# Side chains at the interface of a minibinder and a DnaD domain-containing protein

Our target was a DnaD domain-containing protein from Erysipelotrichales, possibly a single domain of it: MICYHKEDVEDLRKHEGQYYMPNALFDTMQYKLIRLEVKWAYVACLNVLLQGPSYDKEGRAFIKDDHPQVIEILKDLAHKKVDQEKIAGYLLEMEDNGLIERVGRDIYLKKICNVF

We started from this 84-residue minibinder: HLSAAQRRVINEQAVNASSPSAFNLKMKGHDEESGQLMDAAFKALDEGTEKSYNEMADLFLKLLKKYPEAMKKQKPYIDAYLNQ

This is the structural model for those sequences.
């Protein structure tokens, strides 16, 4: 429901030179049924967003659905090599699980809830 | 030394903790060990065999012993279970 906005990105970027991983994605029951590959693909997208976001009129942060750095960050963080077709499949699963919202080719990441 | 029941508990803990632990290892500069843990986790999920889960759990315990600060959250559960 709630996407990352400009202020959220600015707060998280205070950790310069390091990746960010929302622990609740991996250690709460709310996200238990999401496949591990898809969770890591979300984390890769999140780090692309934090490194180079675009902003819409409402200040919501977004990236393109084919951003080339997603593959590289997924490989770096999860040691998982995939092609862009596989990333497109992960994006469909993220949308089905409520992790992203799509408007055309722009993807908006939903914040990982760490309450409960 | 581990009983079958202790082995199953450790396997479950290793599965649940593998990704946060691998991330912490990487952030602490242990890139090779982080990659090994992620490889073992995906192999266990892909193969689904007791052998593959045991191999992942053994790696997890080795890394917990070697890098206790990077795997800090998981150590109390393992220690409590083994040292009752």
């Amino acid at each position: 429901m709630i996407c990352y906005h400009k202020e959220d990105v600015e707060d998280l970027r205070k950790h310069e030179g390091q990746y960010y991983m929302p622990n609740a994605l991996f250690d709460t029951m709310q996200y238990k049924l999401i496949r591990l590959e898809v969770k890591w693909a979300y984390v890769a997208c999140l780090n692309v967003l934090l490194q180079g976001p675009s902003y819409d009129k409402e200040g919501r942060a977004f990236i393109k659905d084919d951003h080339p750095q997603v593959i590289e960050i997924l490989k770096d963080l999860a040691h998982k090599k995939v092609d862009q077709e596989k990333i497109a499949g992960y994006l469909l699963e993220m949308e089905d699980n409520g992790l992203i919202e799509r408007v055309g080719r722009d993807i908006y990441l939903k914040k990982i809830c760490n309450v409960f | 030394h581990l009983s079958a029941a202790q082995r199953r508990v450790i396997n479950e803990q290793a599965v649940n903790a593998s990704s946060p632990s691998a991330f912490n290892l990487k952030m602490k500069g242990h890139d090779e060990e982080s990659g090994q843990l992620m490889d073992a986790a995906f192999k266990a999920l892909d193969e689904g065999t007791e052998k593959s889960y045991n191999e992942m759990a053994d790696l997890f315990l080795k890394l917990l012993k070697k890098y206790p600060e990077a795997m800090k959250k998981q150590k109390p559960y393992i220690d409590a279970y083994l040292n009752q």

The binder laid two helices across a site around the target's W40. Helix 1 reached the target's loop from Q18 to M21, along with F26, D76 and L77. Helix 2 met the target's L36 and E37 and the stretch from A78 to K80.

Every structure and change in binding here was computed, and none was measured. Each variant was built on the best design so far, which I'll call the baseline, and compared with it.

## The aromatic side chains and their surroundings

Let's begin on helix 1. For the F23L variant, we'd expect binding to be far weaker than the baseline's. The binder's F23 had rested among the target's Y19, Y20, M21, W40 and L77, and with leucine there, the binder could not be placed reliably. Leucine kept the hydrophobic character, but this aromatic patch probably needed the broad face of a ring.

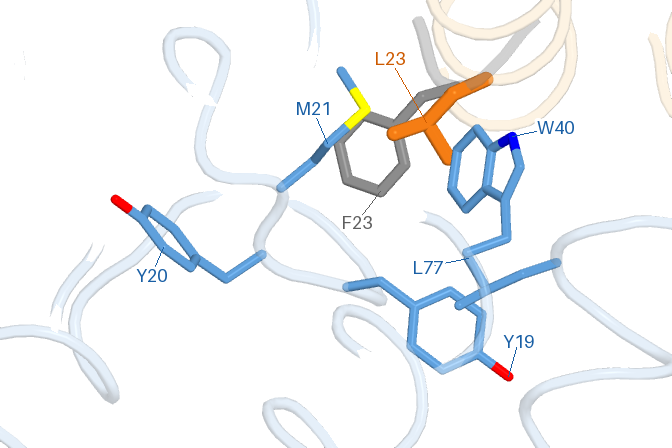
F23L is shown with the old side chain in gray, the new one in orange, and the target's Y19, Y20, M21, W40 and L77 in blue. Here and below, any dashes link polar atoms that lie close in one sampled model; the text counts only contacts that most of the models share.

The F23I variant's affinity for the target was estimated to be far lower than that of the baseline. Again, the ring's contacts gave way to an uncertain complex. Isoleucine and leucine branch differently, so their shared result suggested that what was missing was the size and flatness of phenylalanine. F23 stayed.

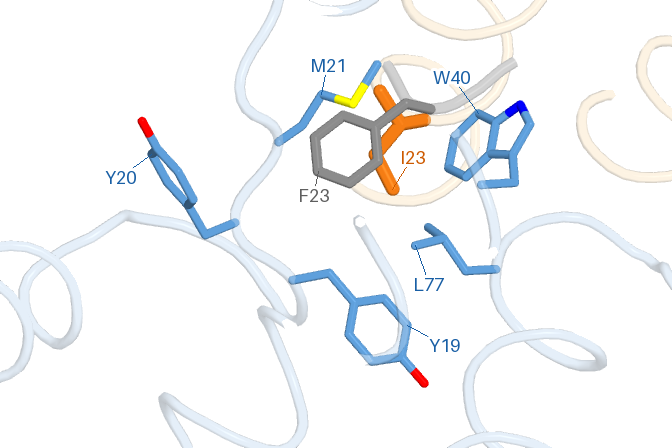
F23I is shown among the target's Y19, Y20, M21, W40 and L77.

As for F42D, on helix 2, this variant was predicted to bind much more loosely. The binder's F42 had lain against the target's L36, E37, A78 and K80, whereas the aspartate version had no dependable bound arrangement. The replacement removed a large nonpolar surface and may also have put a negative charge beside the target's E37.

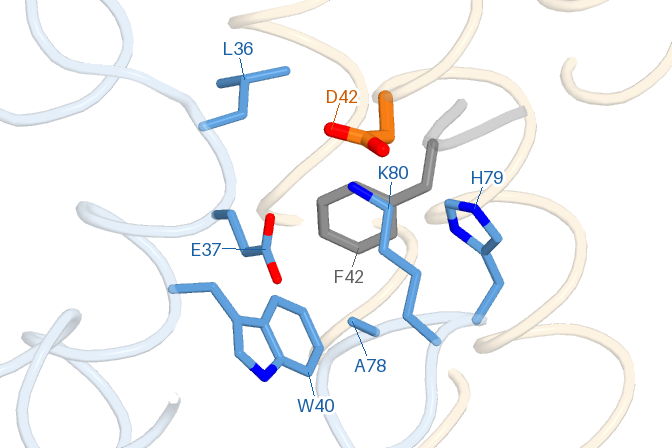
F42D appears with the target's L36, E37, W40, A78, H79 and K80.

With M27N, back on helix 1, predicted binding went down sharply. The binder's methionine had leaned on the target's Q18 and Y19, and with asparagine no trustworthy complex emerged. A short, polar amide was probably a poor substitute for a flexible chain able to lie along a tyrosine. The starting design remained the baseline.

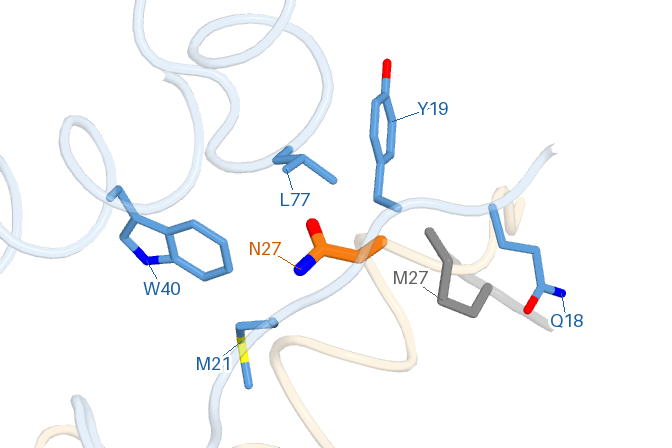
M27N, with the variant laid onto the earlier design's pose, is shown near the target's Q18, Y19, M21, W40 and L77.

## Around the target's K32, L36 and E37

For the Q13D variant, we'd expect stronger binding than the baseline's. The glutamine, on the binder's helix 1, had made no lasting contact with the target, while the aspartate formed a salt bridge with the target's K32. That pairing of opposite charges likely explained the gain, even though the binder's F42 lost touch with the target's A78. Q13D was carried forward into the new baseline.

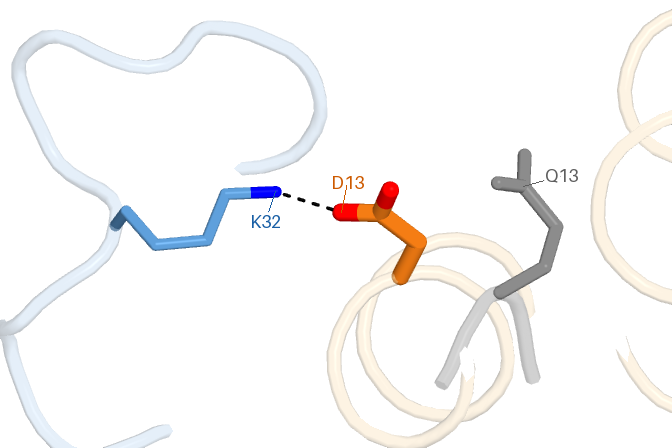
Q13D is shown beside the target's K32, with the old binder laid onto the new pose.

The F42L variant's affinity was estimated to be far below that of this baseline. The binder's ring had been covering the target's L36, E37 and K80, and leucine left the binding mode unresolved. Since leucine brought no charge, repulsion could not account for both F42D and F42L. Loss of the large aromatic surface was the likelier common cause.

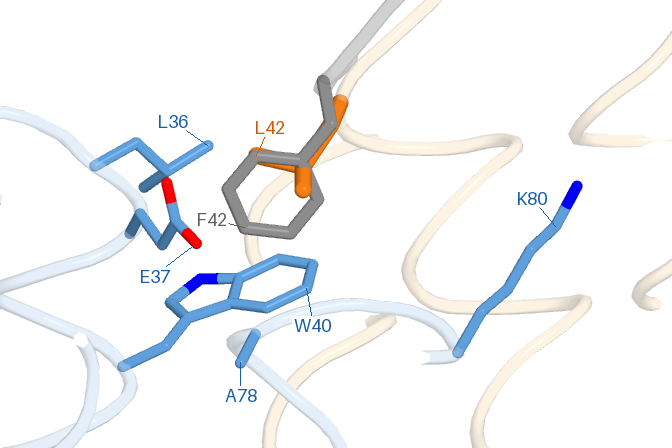
F42L appears with the target's L36, E37, W40, A78 and K80.

Taking D39K and F42N together, the binder was predicted to hold the target much more loosely. Its D39 had rested against the target's H79 and hydrogen-bonded to it, but lysine found no steady partner. Asparagine at 42 only grazed the target's L36 and K80, and the binder's D46 came close to the like-charged E37 of the target. Helix 2 thus lost contacts at both positions, and we couldn't divide the cost between them.

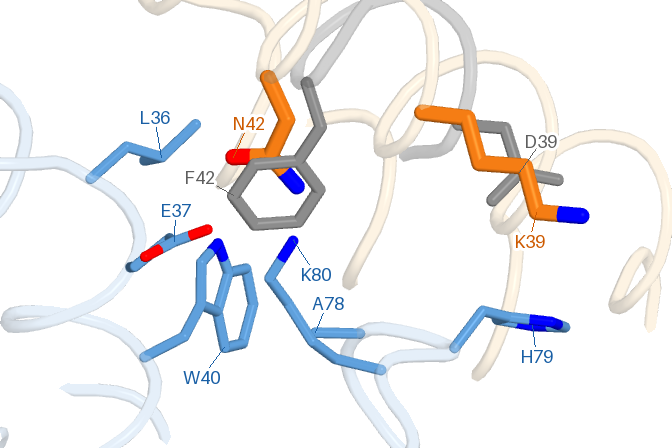
F42N and D39K are shown with the target's L36, E37, W40, A78, H79 and K80.

With E12M and L45A, computed binding went up. On helix 1, glutamate had only brushed the target's K32, whereas methionine settled against both K32 and L33, plausibly because it suited the hydrocarbon parts of those side chains. On helix 2, alanine kept leucine's contact with the target's L36.

Other contacts shifted too. The binder's S19 traded the target's F26 for L36, its F42 gained the target's W40 and A78, and its F23 let go of the target's Y20 and L77. Neither replacement was tested alone, so the credit belonged to the pair. Both joined Q13D in the baseline.

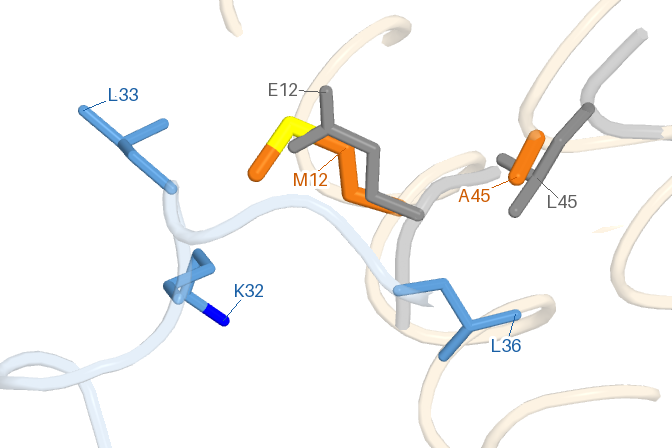
E12M and L45A are shown with the target's K32, L33 and L36.

## Along the target's D76 to K80

For the G35H variant, expected binding was far weaker than the baseline's. This glycine, on the binder's helix 2, had been just within reach of the target's H79. With histidine, the binder had no well-defined placement. There may have been little room for a side chain, although so faint an original contact could not establish that.

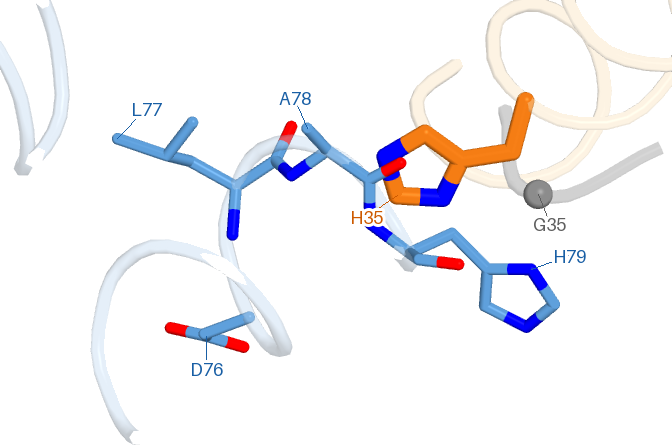
G35H, with the variant laid onto the earlier design's pose, is shown by the target's D76, L77, A78 and H79.

The K26M variant's estimated affinity was much lower than the baseline's. From helix 1, the binder's K26 had lain against the target's D76 and L77, forming a salt bridge with D76 and a hydrogen bond to its backbone. The variant yielded no reliable complex. Methionine offered similar length without the charged amino group, which suggested that those polar interactions mattered.

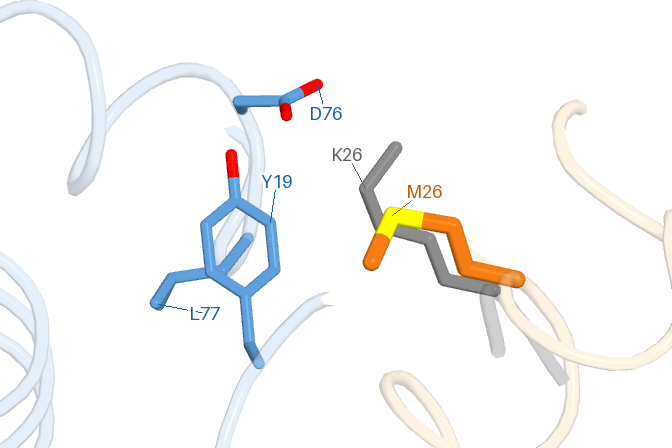
K26M, with the variant laid onto the earlier design's pose, appears with the target's Y19, D76 and L77.

Turning to G35Q with D39E, this binder was modelled as binding far more loosely. Glutamine merely skimmed the target's A78, and glutamate lost the hydrogen bond that aspartate had made to the target's H79. The binder's N16 gained contacts with the target's F26 and the backbone of K32, but its S19 and A45 both left the target's L36. Keeping the charge at 39 had not preserved the bond, though either replacement might have been responsible. Neither was kept.

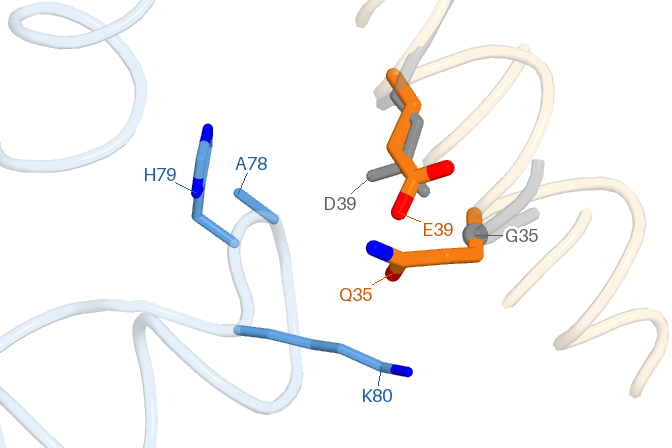
G35Q and D39E are shown beside the target's A78, H79 and K80.

## The target's W40 and the surface toward K32

With M12F and F42Q, predicted binding fell steeply. Phenylalanine at 12 kept methionine's contact with the target's K32 but lost L33. Glutamine at 42 made only glancing contact with the target's L36, E37 and K80, giving up W40 and A78, and the binder's D39 lost its hydrogen bond. The earlier single replacements made the missing ring at 42 a likely cause, but M12F may have contributed.

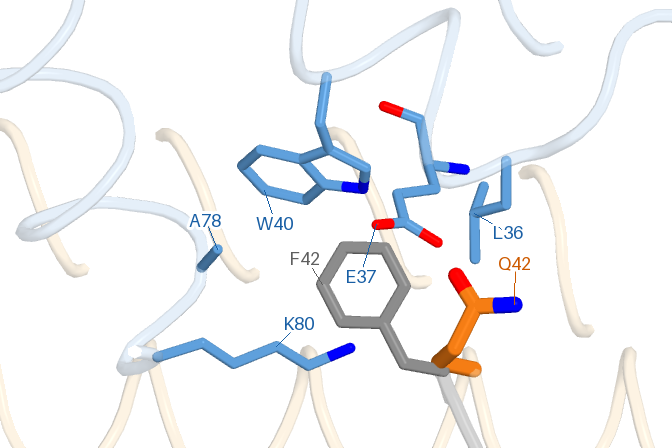
F42Q appears with the target's L36, E37, W40, A78 and K80.

For the S19M variant, we'd expect much weaker binding than the baseline's. The serine, on helix 1, had sat against the target's L36 and W40 and hydrogen-bonded to W40. Methionine touched both and added the target's F26, but the hydrogen bond was gone. Extra nonpolar contact apparently could not make up for a small polar group fitted closely to the tryptophan.

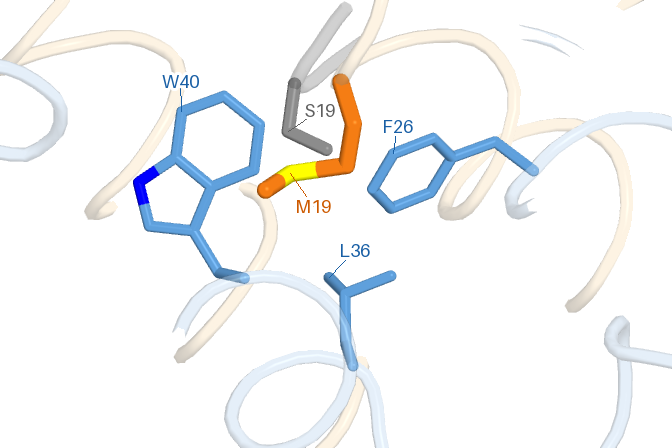
S19M is shown among the target's F26, L36 and W40.

The M38G variant's affinity was estimated to be far lower than the baseline's. From helix 2, methionine had stretched across the target's W40, A78 and H79, while glycine scarcely reached W40 and A78. The binder's K26 also lost its close contact with the target's D76 and its hydrogen bond to that backbone. Removing the side chain probably left a gap, and glycine may have loosened the helix as well.

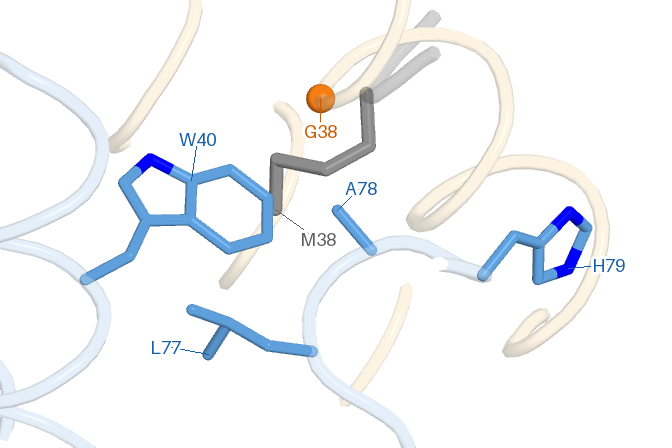
M38G appears with the target's W40, L77, A78 and H79.

As for M12I with N16L, both on helix 1, the variant was predicted to bind about as tightly as the baseline. Isoleucine retained the target's K32 but not L33. Asparagine at 16 had lightly touched the target's F26, K32, L36 and K39, and leucine made firmer contact with K39 alone. Meanwhile, the binder's F23 regained the target's Y20 and L77. Gains and losses may have balanced, and the baseline was unchanged.

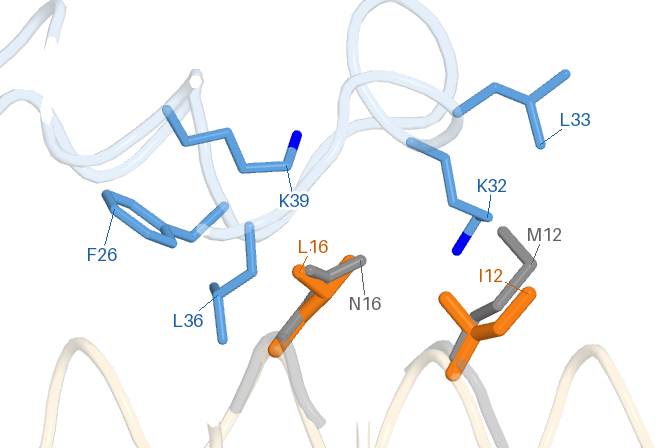
N16L and M12I are shown with the target's F26, K32, L33, L36 and K39.

With V15L and G35P, computed binding dropped a long way. The valine on helix 1 had rested on the target's L36, and the glycine on helix 2 had grazed the target's H79. No convincing bound arrangement remained to inspect. Proline could have distorted its helix, or leucine could have crowded the target's L36, but the pair didn't let us tell.

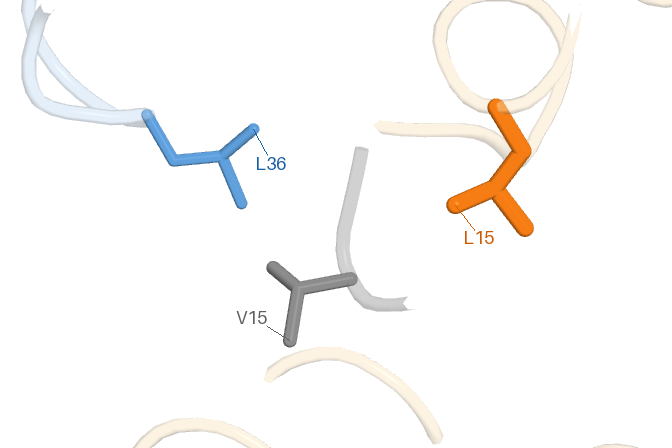
V15L, with the variant laid onto the earlier design's pose, is shown beside the target's L36.

## The interface as a whole

The best design carried E12M, Q13D and L45A, and was predicted to bind far more strongly than the starting design.

Here is its sequence: HLSAAQRRVINMDAVNASSPSAFNLKMKGHDEESGQLMDAAFKAADEGTEKSYNEMADLFLKLLKKYPEAMKKQKPYIDAYLNQ

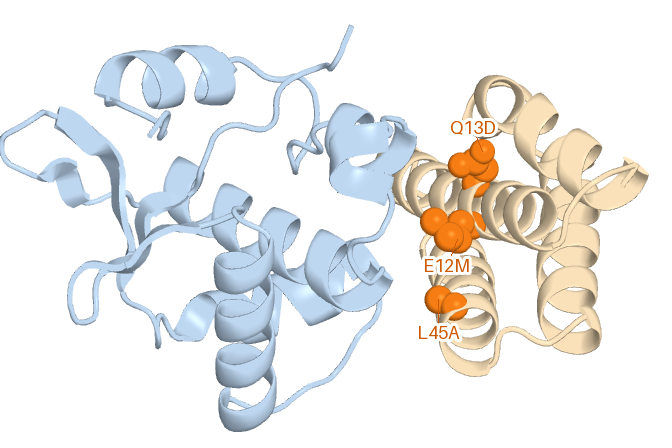
The whole final complex is shown with the target in pale blue, the binder in pale orange, and the side chains that differ from the start as orange spheres.

So what did this target want from a binder? At the center, the predictions favored phenylalanines at binder positions 23 and 42 and methionine at 38, gathered around the target's W40, with the binder's M27 against the target's Y19. They also favored specific polar partners: a small serine at 19 for the target's W40, lysine at 26 for its D76, and aspartate at 13 for its K32. Aspartate at 39, bonded to the target's H79, fitted that picture, though it was never changed alone. Methionine at 12 and alanine at 45 were favored as a pair, and positions 12 and 16 tolerated a joint change to isoleucine and leucine.

The predictions argued against trading either ring for a smaller side chain, even a hydrophobic one, against shortening the binder's M27 or M38, and against giving up the polar bonds of its S19 or K26 for nonpolar contact. They also favored leaving binder position 35 as glycine, although only histidine was tested there by itself.